Biochemist: The target is a bacterial YdhG-like domain-containing protein, with this sequence: MRAAIRSVVPPEATETISYGMPAFKHKGVLVWFAAFSDHCSLFPTASVIQAFKNELKGFHTSKGTIHFPTDKPLPTALVKKLVKARVAQHESKKQP

The starting minibinder is: QSLAERRVARQVREFIAVAAQIDPEGGRAFERIRRASRSPLEAARRILEEARRTHPDMALVFQRQLRKVATVVRHGDGTYTLRLN

A model of the two together, with the target as the first chain:
Amino acid sequence: MRAAIRSVVPPEATETISYGMPAFKHKGVLVWFAAFSDHCSLFPTASVIQAFKNELKGFHTSKGTIHFPTDKPLPTALVKKLVKARVAQHESKKQP
Amino acid sequence: QSLAERRVARQVREFIAVAAQIDPEGGRAFERIRRASRSPLEAARRILEEARRTHPDMALVFQRQLRKVATVVRHGDGTYTLRLN
């Protein structure tokens, strides 16, 4: 997951810790992610998840969160789409 | 207000700030609970219990951060008890 996110954020983006979670930051936090003992979560925001709801139908989601088993990572193409949409949203300075 | 209480209050405020960025509706709901609570410990407990229902993975992160500054016990019925250290 981390490598897929790195591949699509701006090259100037940095990894940081935001509220105890790894995050990618470029002019503010773009996306958070968390690892747990048996699953991982990506937090691309509720508005991004809503925008991709049809592509996410086969995945476990909650408000602002995508939950997936550690041994079944999200498809790289899907991660790229979600993060690219978040980057575009953030650069427009519109807030959800 | 003790140092331990101030640390819990900070964790609550920071959680709400992150939640509002991730899901503004959820952030507003958590802020309403914080405002209605009589203490930082009550706010933390109520918000953690609500988040387990509505934002379960964010709740796990909140629980982890709270355990750095307080005793956090989850009961079999899903409720929490929080105590200052």

Structural biologist: Every structure and outcome here is a computational prediction, with no laboratory measurement behind it.

Biochemist: In the binder's fourth helix, Gln65 rests against the target's Tyr19. What does Q65M do?

Structural biologist: Predicted binding is improved, so this variant becomes the baseline. Met65 keeps the Tyr19 contact and also reaches the target's Gly20. A flexible, nonpolar side chain probably fits this loop better than an amide.

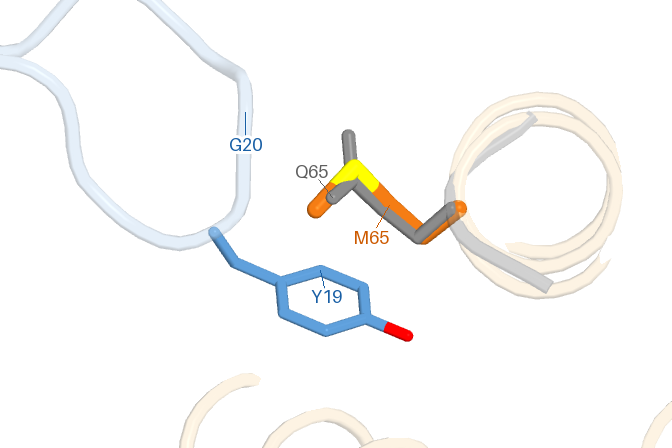
Q65M beside the target's Tyr19 and Gly20, with the old side chain gray, the new one orange and target residues blue. These views use one predicted model apiece and draw its polar contacts as dashes; the text counts only contacts that most of the models share.

Biochemist: Leu60, in the same helix, touches the target's Phe36. How does L60F fare?

Structural biologist: It ranks lower, and Leu60 stays. Phe60 still meets Phe36, but the binder's Gln11 loses its hydrogen bonds to the target's Tyr19, and its Asp57 no longer nestles against the target's Ser41. The bulkier ring may shift the whole binder.

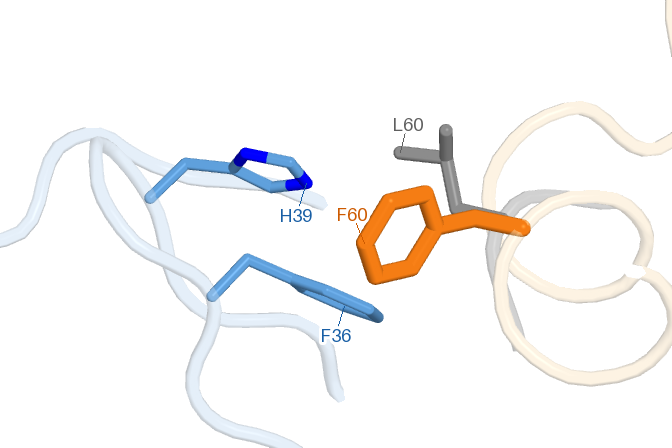
L60F with the target's Phe36 and His39.

Biochemist: The binder's Phe62, also in that helix, contacts the target's Tyr19. What about F62L?

Structural biologist: The mutation is predicted to be neutral and is not kept. Leucine also touches Tyr19, suggesting that an aromatic ring is dispensable here.

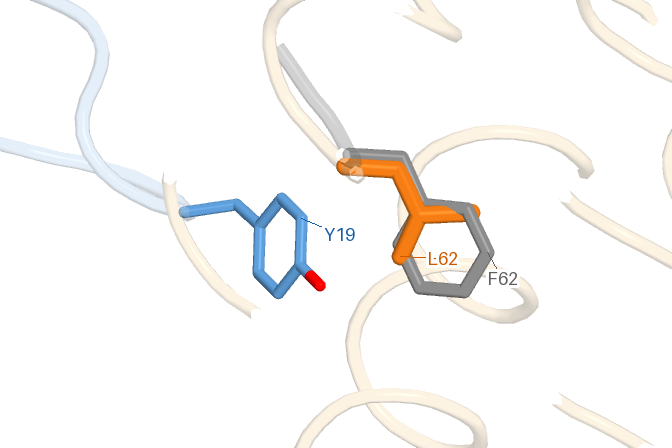
F62L next to the target's Tyr19.

Biochemist: The binder's Asp57, early in the fourth helix, hydrogen-bonds to the target's His39, Ser41 and His67 and lies against its Phe43 and Thr65. What happens with D57Q?

Structural biologist: Predicted affinity is higher, and Gln57 joins the baseline. It keeps the bonds to His39 and Ser41 and still touches Phe43, Thr65 and His67, though without bonding to the last. The binder's Pro56 also gains contact with the target's Ser62. A neutral amide may be easier to bury on this sheet than a charge, while still satisfying its polar partners.

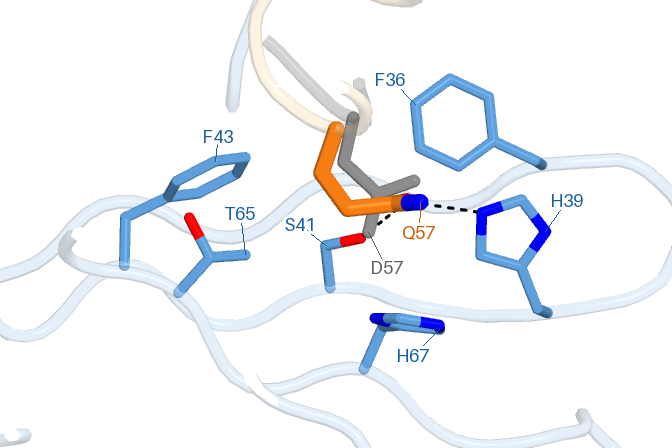
D57Q among the target's Phe36, His39, Ser41, Phe43, Thr65 and His67.

Biochemist: Glu14, in the binder's first helix, touches the target's Tyr19, while Met58 and Leu60 in the fourth meet the target's Phe43 and Phe36. How does E14S+M58F+L60Y do?

Structural biologist: It is a large predicted loss, and all three are dropped. The binder can't be placed reliably, so there are no new contacts to read. Two added rings might crowd the interface, but no single mutation can be blamed.

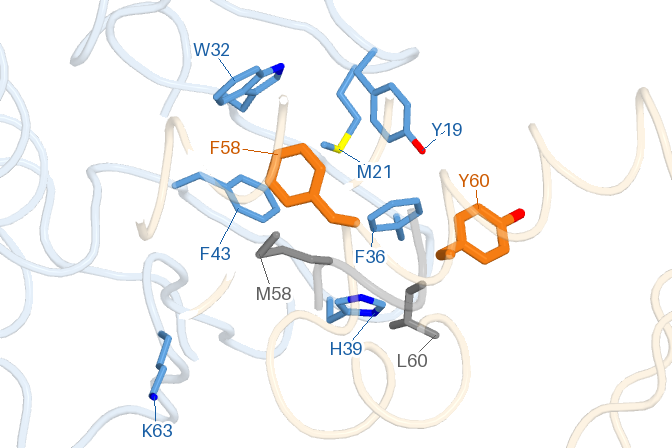
M58F+L60Y with the target's Tyr19, Met21, Trp32, Phe36, His39, Phe43 and Lys63.

Biochemist: His55, in the loop before the binder's fourth helix, leans on the target's Lys63. And H55Q?

Structural biologist: Predicted binding is sharply reduced, with no dependable binding arrangement, so His55 remains. Its ring may support the lysine or shape the binder's own loop, but that contact alone hardly explains so large an effect.

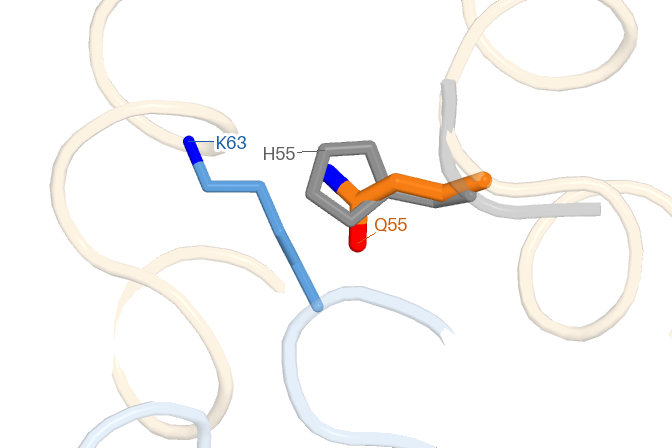
H55Q near the target's Lys63.

Biochemist: Gln63, in the binder's fourth helix, has no consistent contact with the target. What does Q63A do?

Structural biologist: Predicted binding is unchanged, and so is the baseline. Alanine makes no lasting contact either, so this side chain seems to contribute little to the interface.

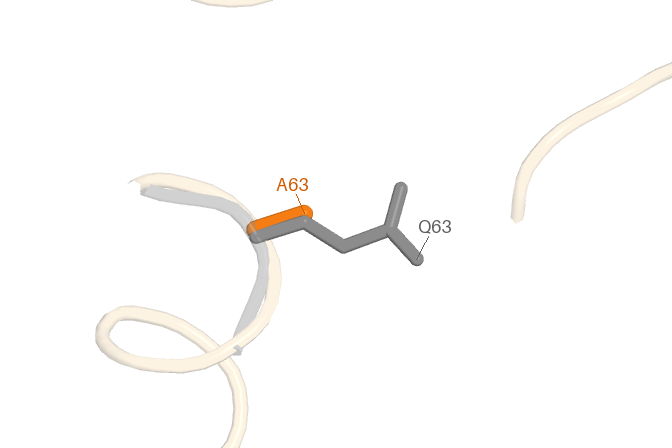
Q63A, with no target residue close enough to be drawn.

Biochemist: Phe15, in the binder's first helix, sits against the target's Tyr19. How about F15W?

Structural biologist: It ranks about level with the baseline, which keeps Phe15. Tryptophan also meets Tyr19. The binder's Gln11 now nestles against that tyrosine while its Val18 loses touch with it, so the larger ring appears to redistribute contacts without net benefit.

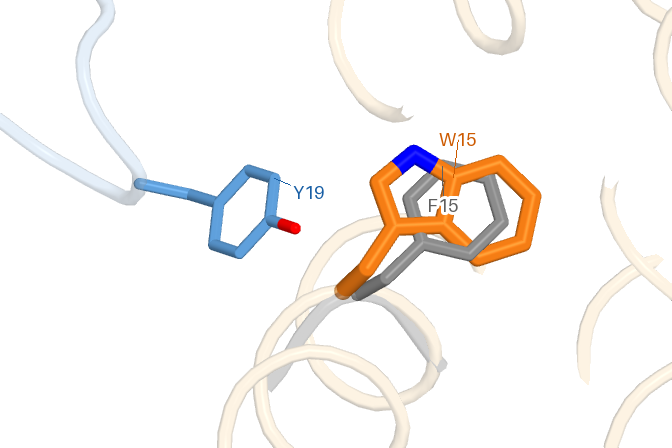
F15W beside the target's Tyr19.

Biochemist: The binder's Met65 spans the target's Tyr19 and Gly20. What comes of M65L?

Structural biologist: Predicted affinity is lower, so methionine stays. Leu65 touches Tyr19 but misses Gly20. The binder's Gln11 loses its hydrogen bonds to Tyr19, and its Phe62 loses contact with that tyrosine. Being nonpolar seems insufficient here, and methionine's unbranched reach probably matters too.

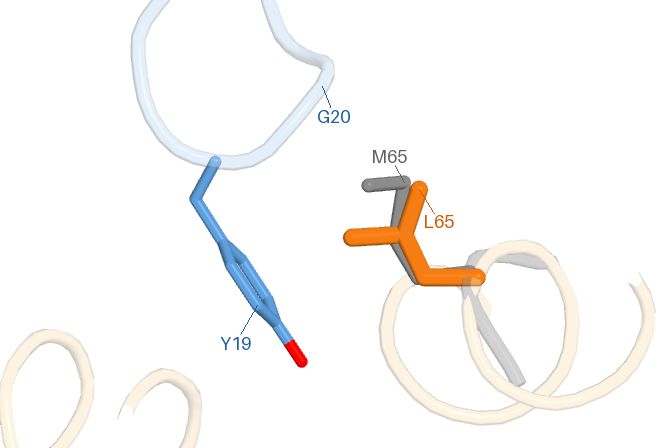
M65L with the target's Tyr19 and Gly20.

Biochemist: Back to the binder's Phe15, against the target's Tyr19. What does F15M do?

Structural biologist: It is predicted to be deleterious and is set aside. Met15 has no stable hold on the target, and the binder's Gln11 loses its bonds to Tyr19. At the target's Phe43, contact passes from the binder's Met58 to its Val61. A ring at position 15 may help hold the tyrosine in place.

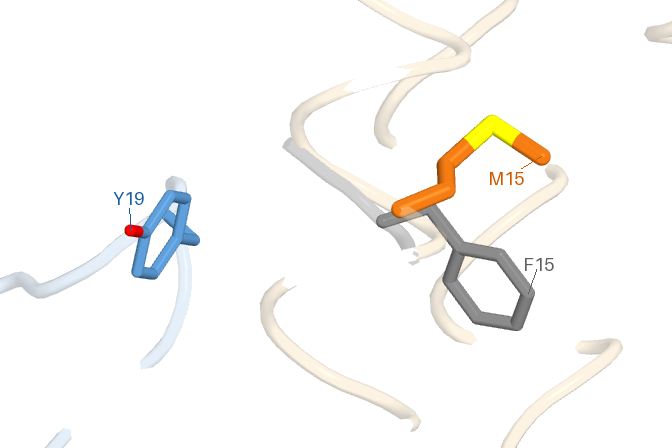
F15M near the target's Tyr19.

Biochemist: Phe62 in the binder's fourth helix still contacts the target's Tyr19. What about F62I?

Structural biologist: This variant ranks higher and becomes the baseline. Yet Ile62 only grazes Tyr19, so the contacts don't explain the result. Since leucine was neutral, isoleucine's particular shape may suit the binder's own packing.

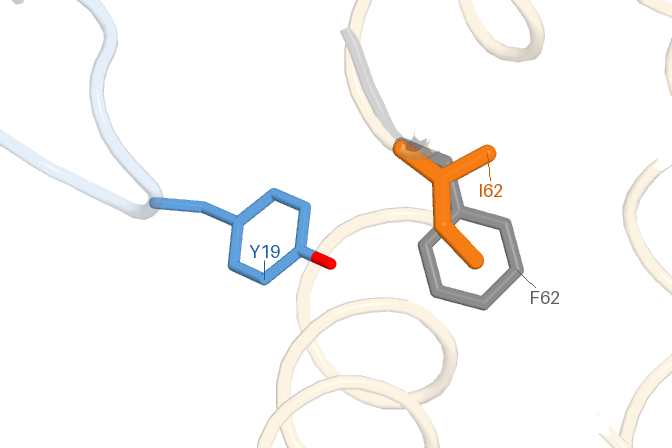
F62I beside the target's Tyr19.

Biochemist: The binder's Leu60 lies against the target's Phe36. How does L60I fare?

Structural biologist: Predicted affinity is much lower, and leucine is retained. Ile60 still touches Phe36, but the binder loses hydrogen bonds from Gln11 to the target's Tyr19 and from Arg64 to the backbone of the target's Ala35. Isoleucine branches next to the backbone, which may disturb how the helix sits here. With phenylalanine also worse, this site seems to select for shape.

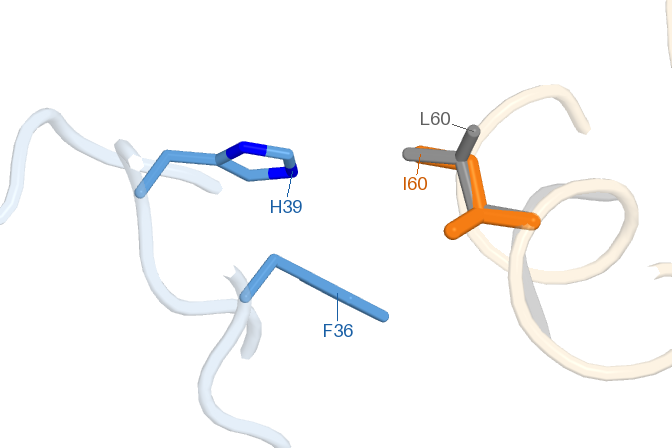
L60I with the target's Phe36 and His39.

Biochemist: Met58, in the same helix, rests on the target's Phe43. What happens with M58V?

Structural biologist: The mutation is predicted to be strongly deleterious, so Met58 stays. Valine still contacts Phe43, but the binder's Gln11 loses its backbone hydrogen bond with the target's Tyr19. A short, branched residue may fill the space poorly, though the contact changes are modest for such a drop.

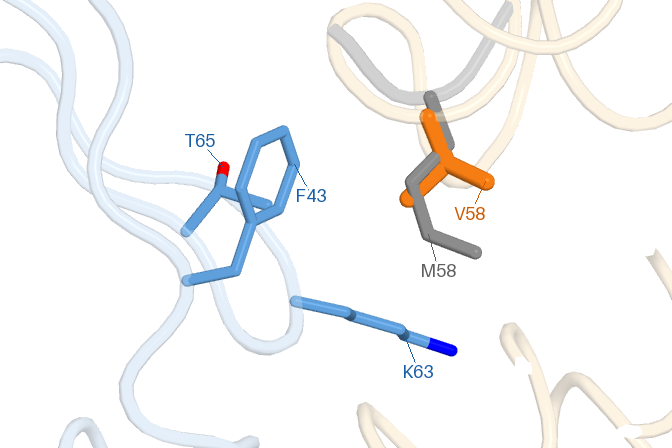
M58V among the target's Phe43, Lys63 and Thr65.

Biochemist: The binder's Gln57 hydrogen-bonds to the target's His39 and Ser41 and touches its Phe43, Thr65 and His67. And Q57F?

Structural biologist: It ranks far lower, with no trustworthy placement of the binder, and Gln57 is kept. Phenylalanine cannot make the hydrogen bonds that both aspartate and glutamine offer, and its bulk probably crowds this polar patch.

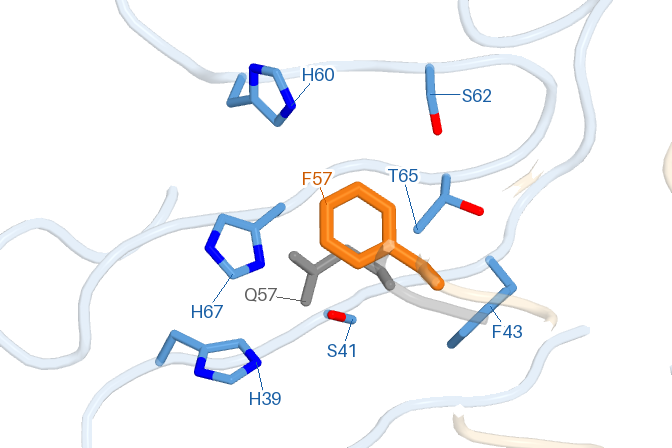
Q57F with the target's His39, Ser41, Phe43, His60, Ser62, Thr65 and His67.

Biochemist: The binder's Phe15 still rests against the target's Tyr19. What comes of F15L?

Structural biologist: Predicted binding is reduced, and Phe15 remains. Leucine does touch Tyr19, but the binder's Gln11 again loses its hydrogen bonds to that residue. With tryptophan tolerated and both methionine and leucine worse, an aromatic ring here probably helps align the first helix with the tyrosine.

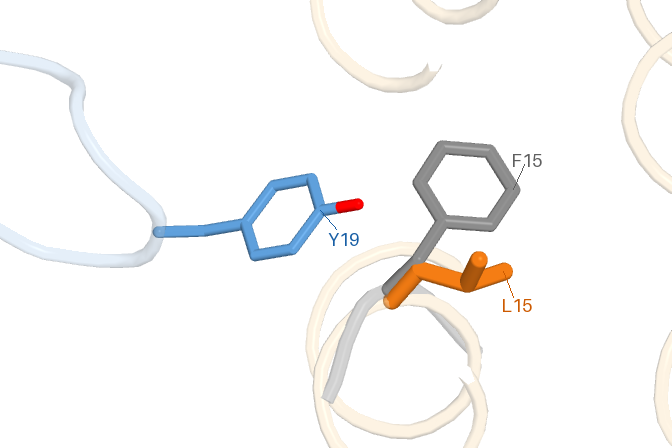
F15L beside the target's Tyr19.

Biochemist: In the binder's first helix, Gln21 touches the target's Trp32. Ala17 in that helix and Tyr80 in the binder's second strand have no regular target contact. What does A17P+Q21V+Y80F do?

Structural biologist: It brings a predicted gain, and all three enter the baseline. Val21 lies against Trp32, while Pro17 and Phe80 still make no consistent contact. Nonpolar valine may suit the indole ring, and proline could bend the helix, but their effects can't be separated from each other or from Y80F.

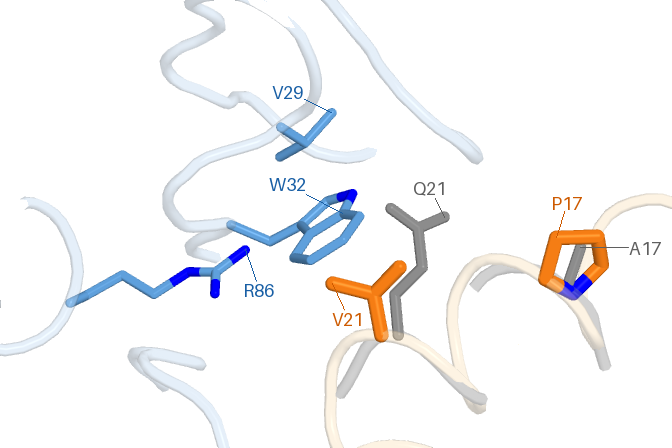
A17P+Q21V with the target's Val29, Trp32 and Arg86.

Biochemist: Which design is best overall?

Structural biologist: That last variant, which carries A17P+Q21V+D57Q+F62I+Q65M+Y80F. It ranks far higher than the start, and its interface is predicted with confidence. Its sequence is: QSLAERRVARQVREFIPVAAVIDPEGGRAFERIRRASRSPLEAARRILEEARRTHPQMALVIQRMLRKVATVVRHGDGTFTLRLN

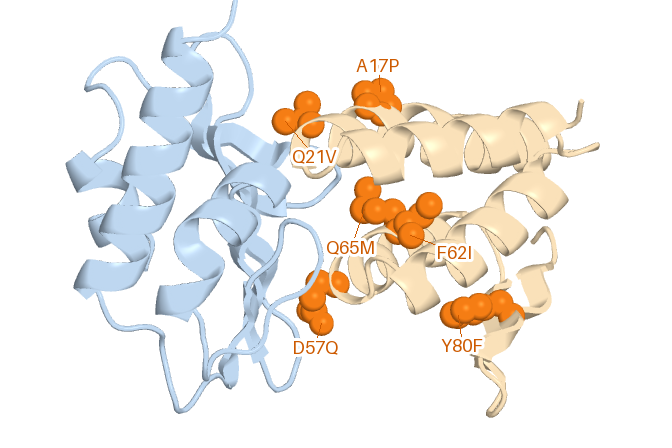
The whole final complex, with the target pale blue, the binder pale orange and the side chains that differ from the start as orange spheres.

Biochemist: So what does this target want from a binder?

Structural biologist: The predictions favor two helices covering the target's aromatic residues, with well-placed hydrogen bonds. Around the target's Tyr19, they favor an aromatic ring at binder position 15 and a methionine at 65 that also reaches the target's Gly20. The binder's Glu14 and Val61 add contact with the tyrosine, and its Gln11 supplies hydrogen bonds that many lower-ranking variants lose. Isoleucine is preferred at 62, despite hardly touching the target.

On the target's sheet, binder position 57 is best served by glutamine, bonding to the target's His39 and Ser41. Nearby, the predictions favor the binder's Met58 on the target's Phe43, Leu60 on its Phe36 and His55 beside its Lys63. The binder's Val18, Val21 and Ile22 cover the target's Trp32, and Ile22 and Arg64 bond to the target's backbone at Ala46 and Ala35, though none of those binder positions was tested alone.

The changes predicted to hurt are phenylalanine at binder position 57 or 60, branching next to the backbone at 58 or 60, glutamine at 55, leucine at 65, and a nonaromatic side chain at 15.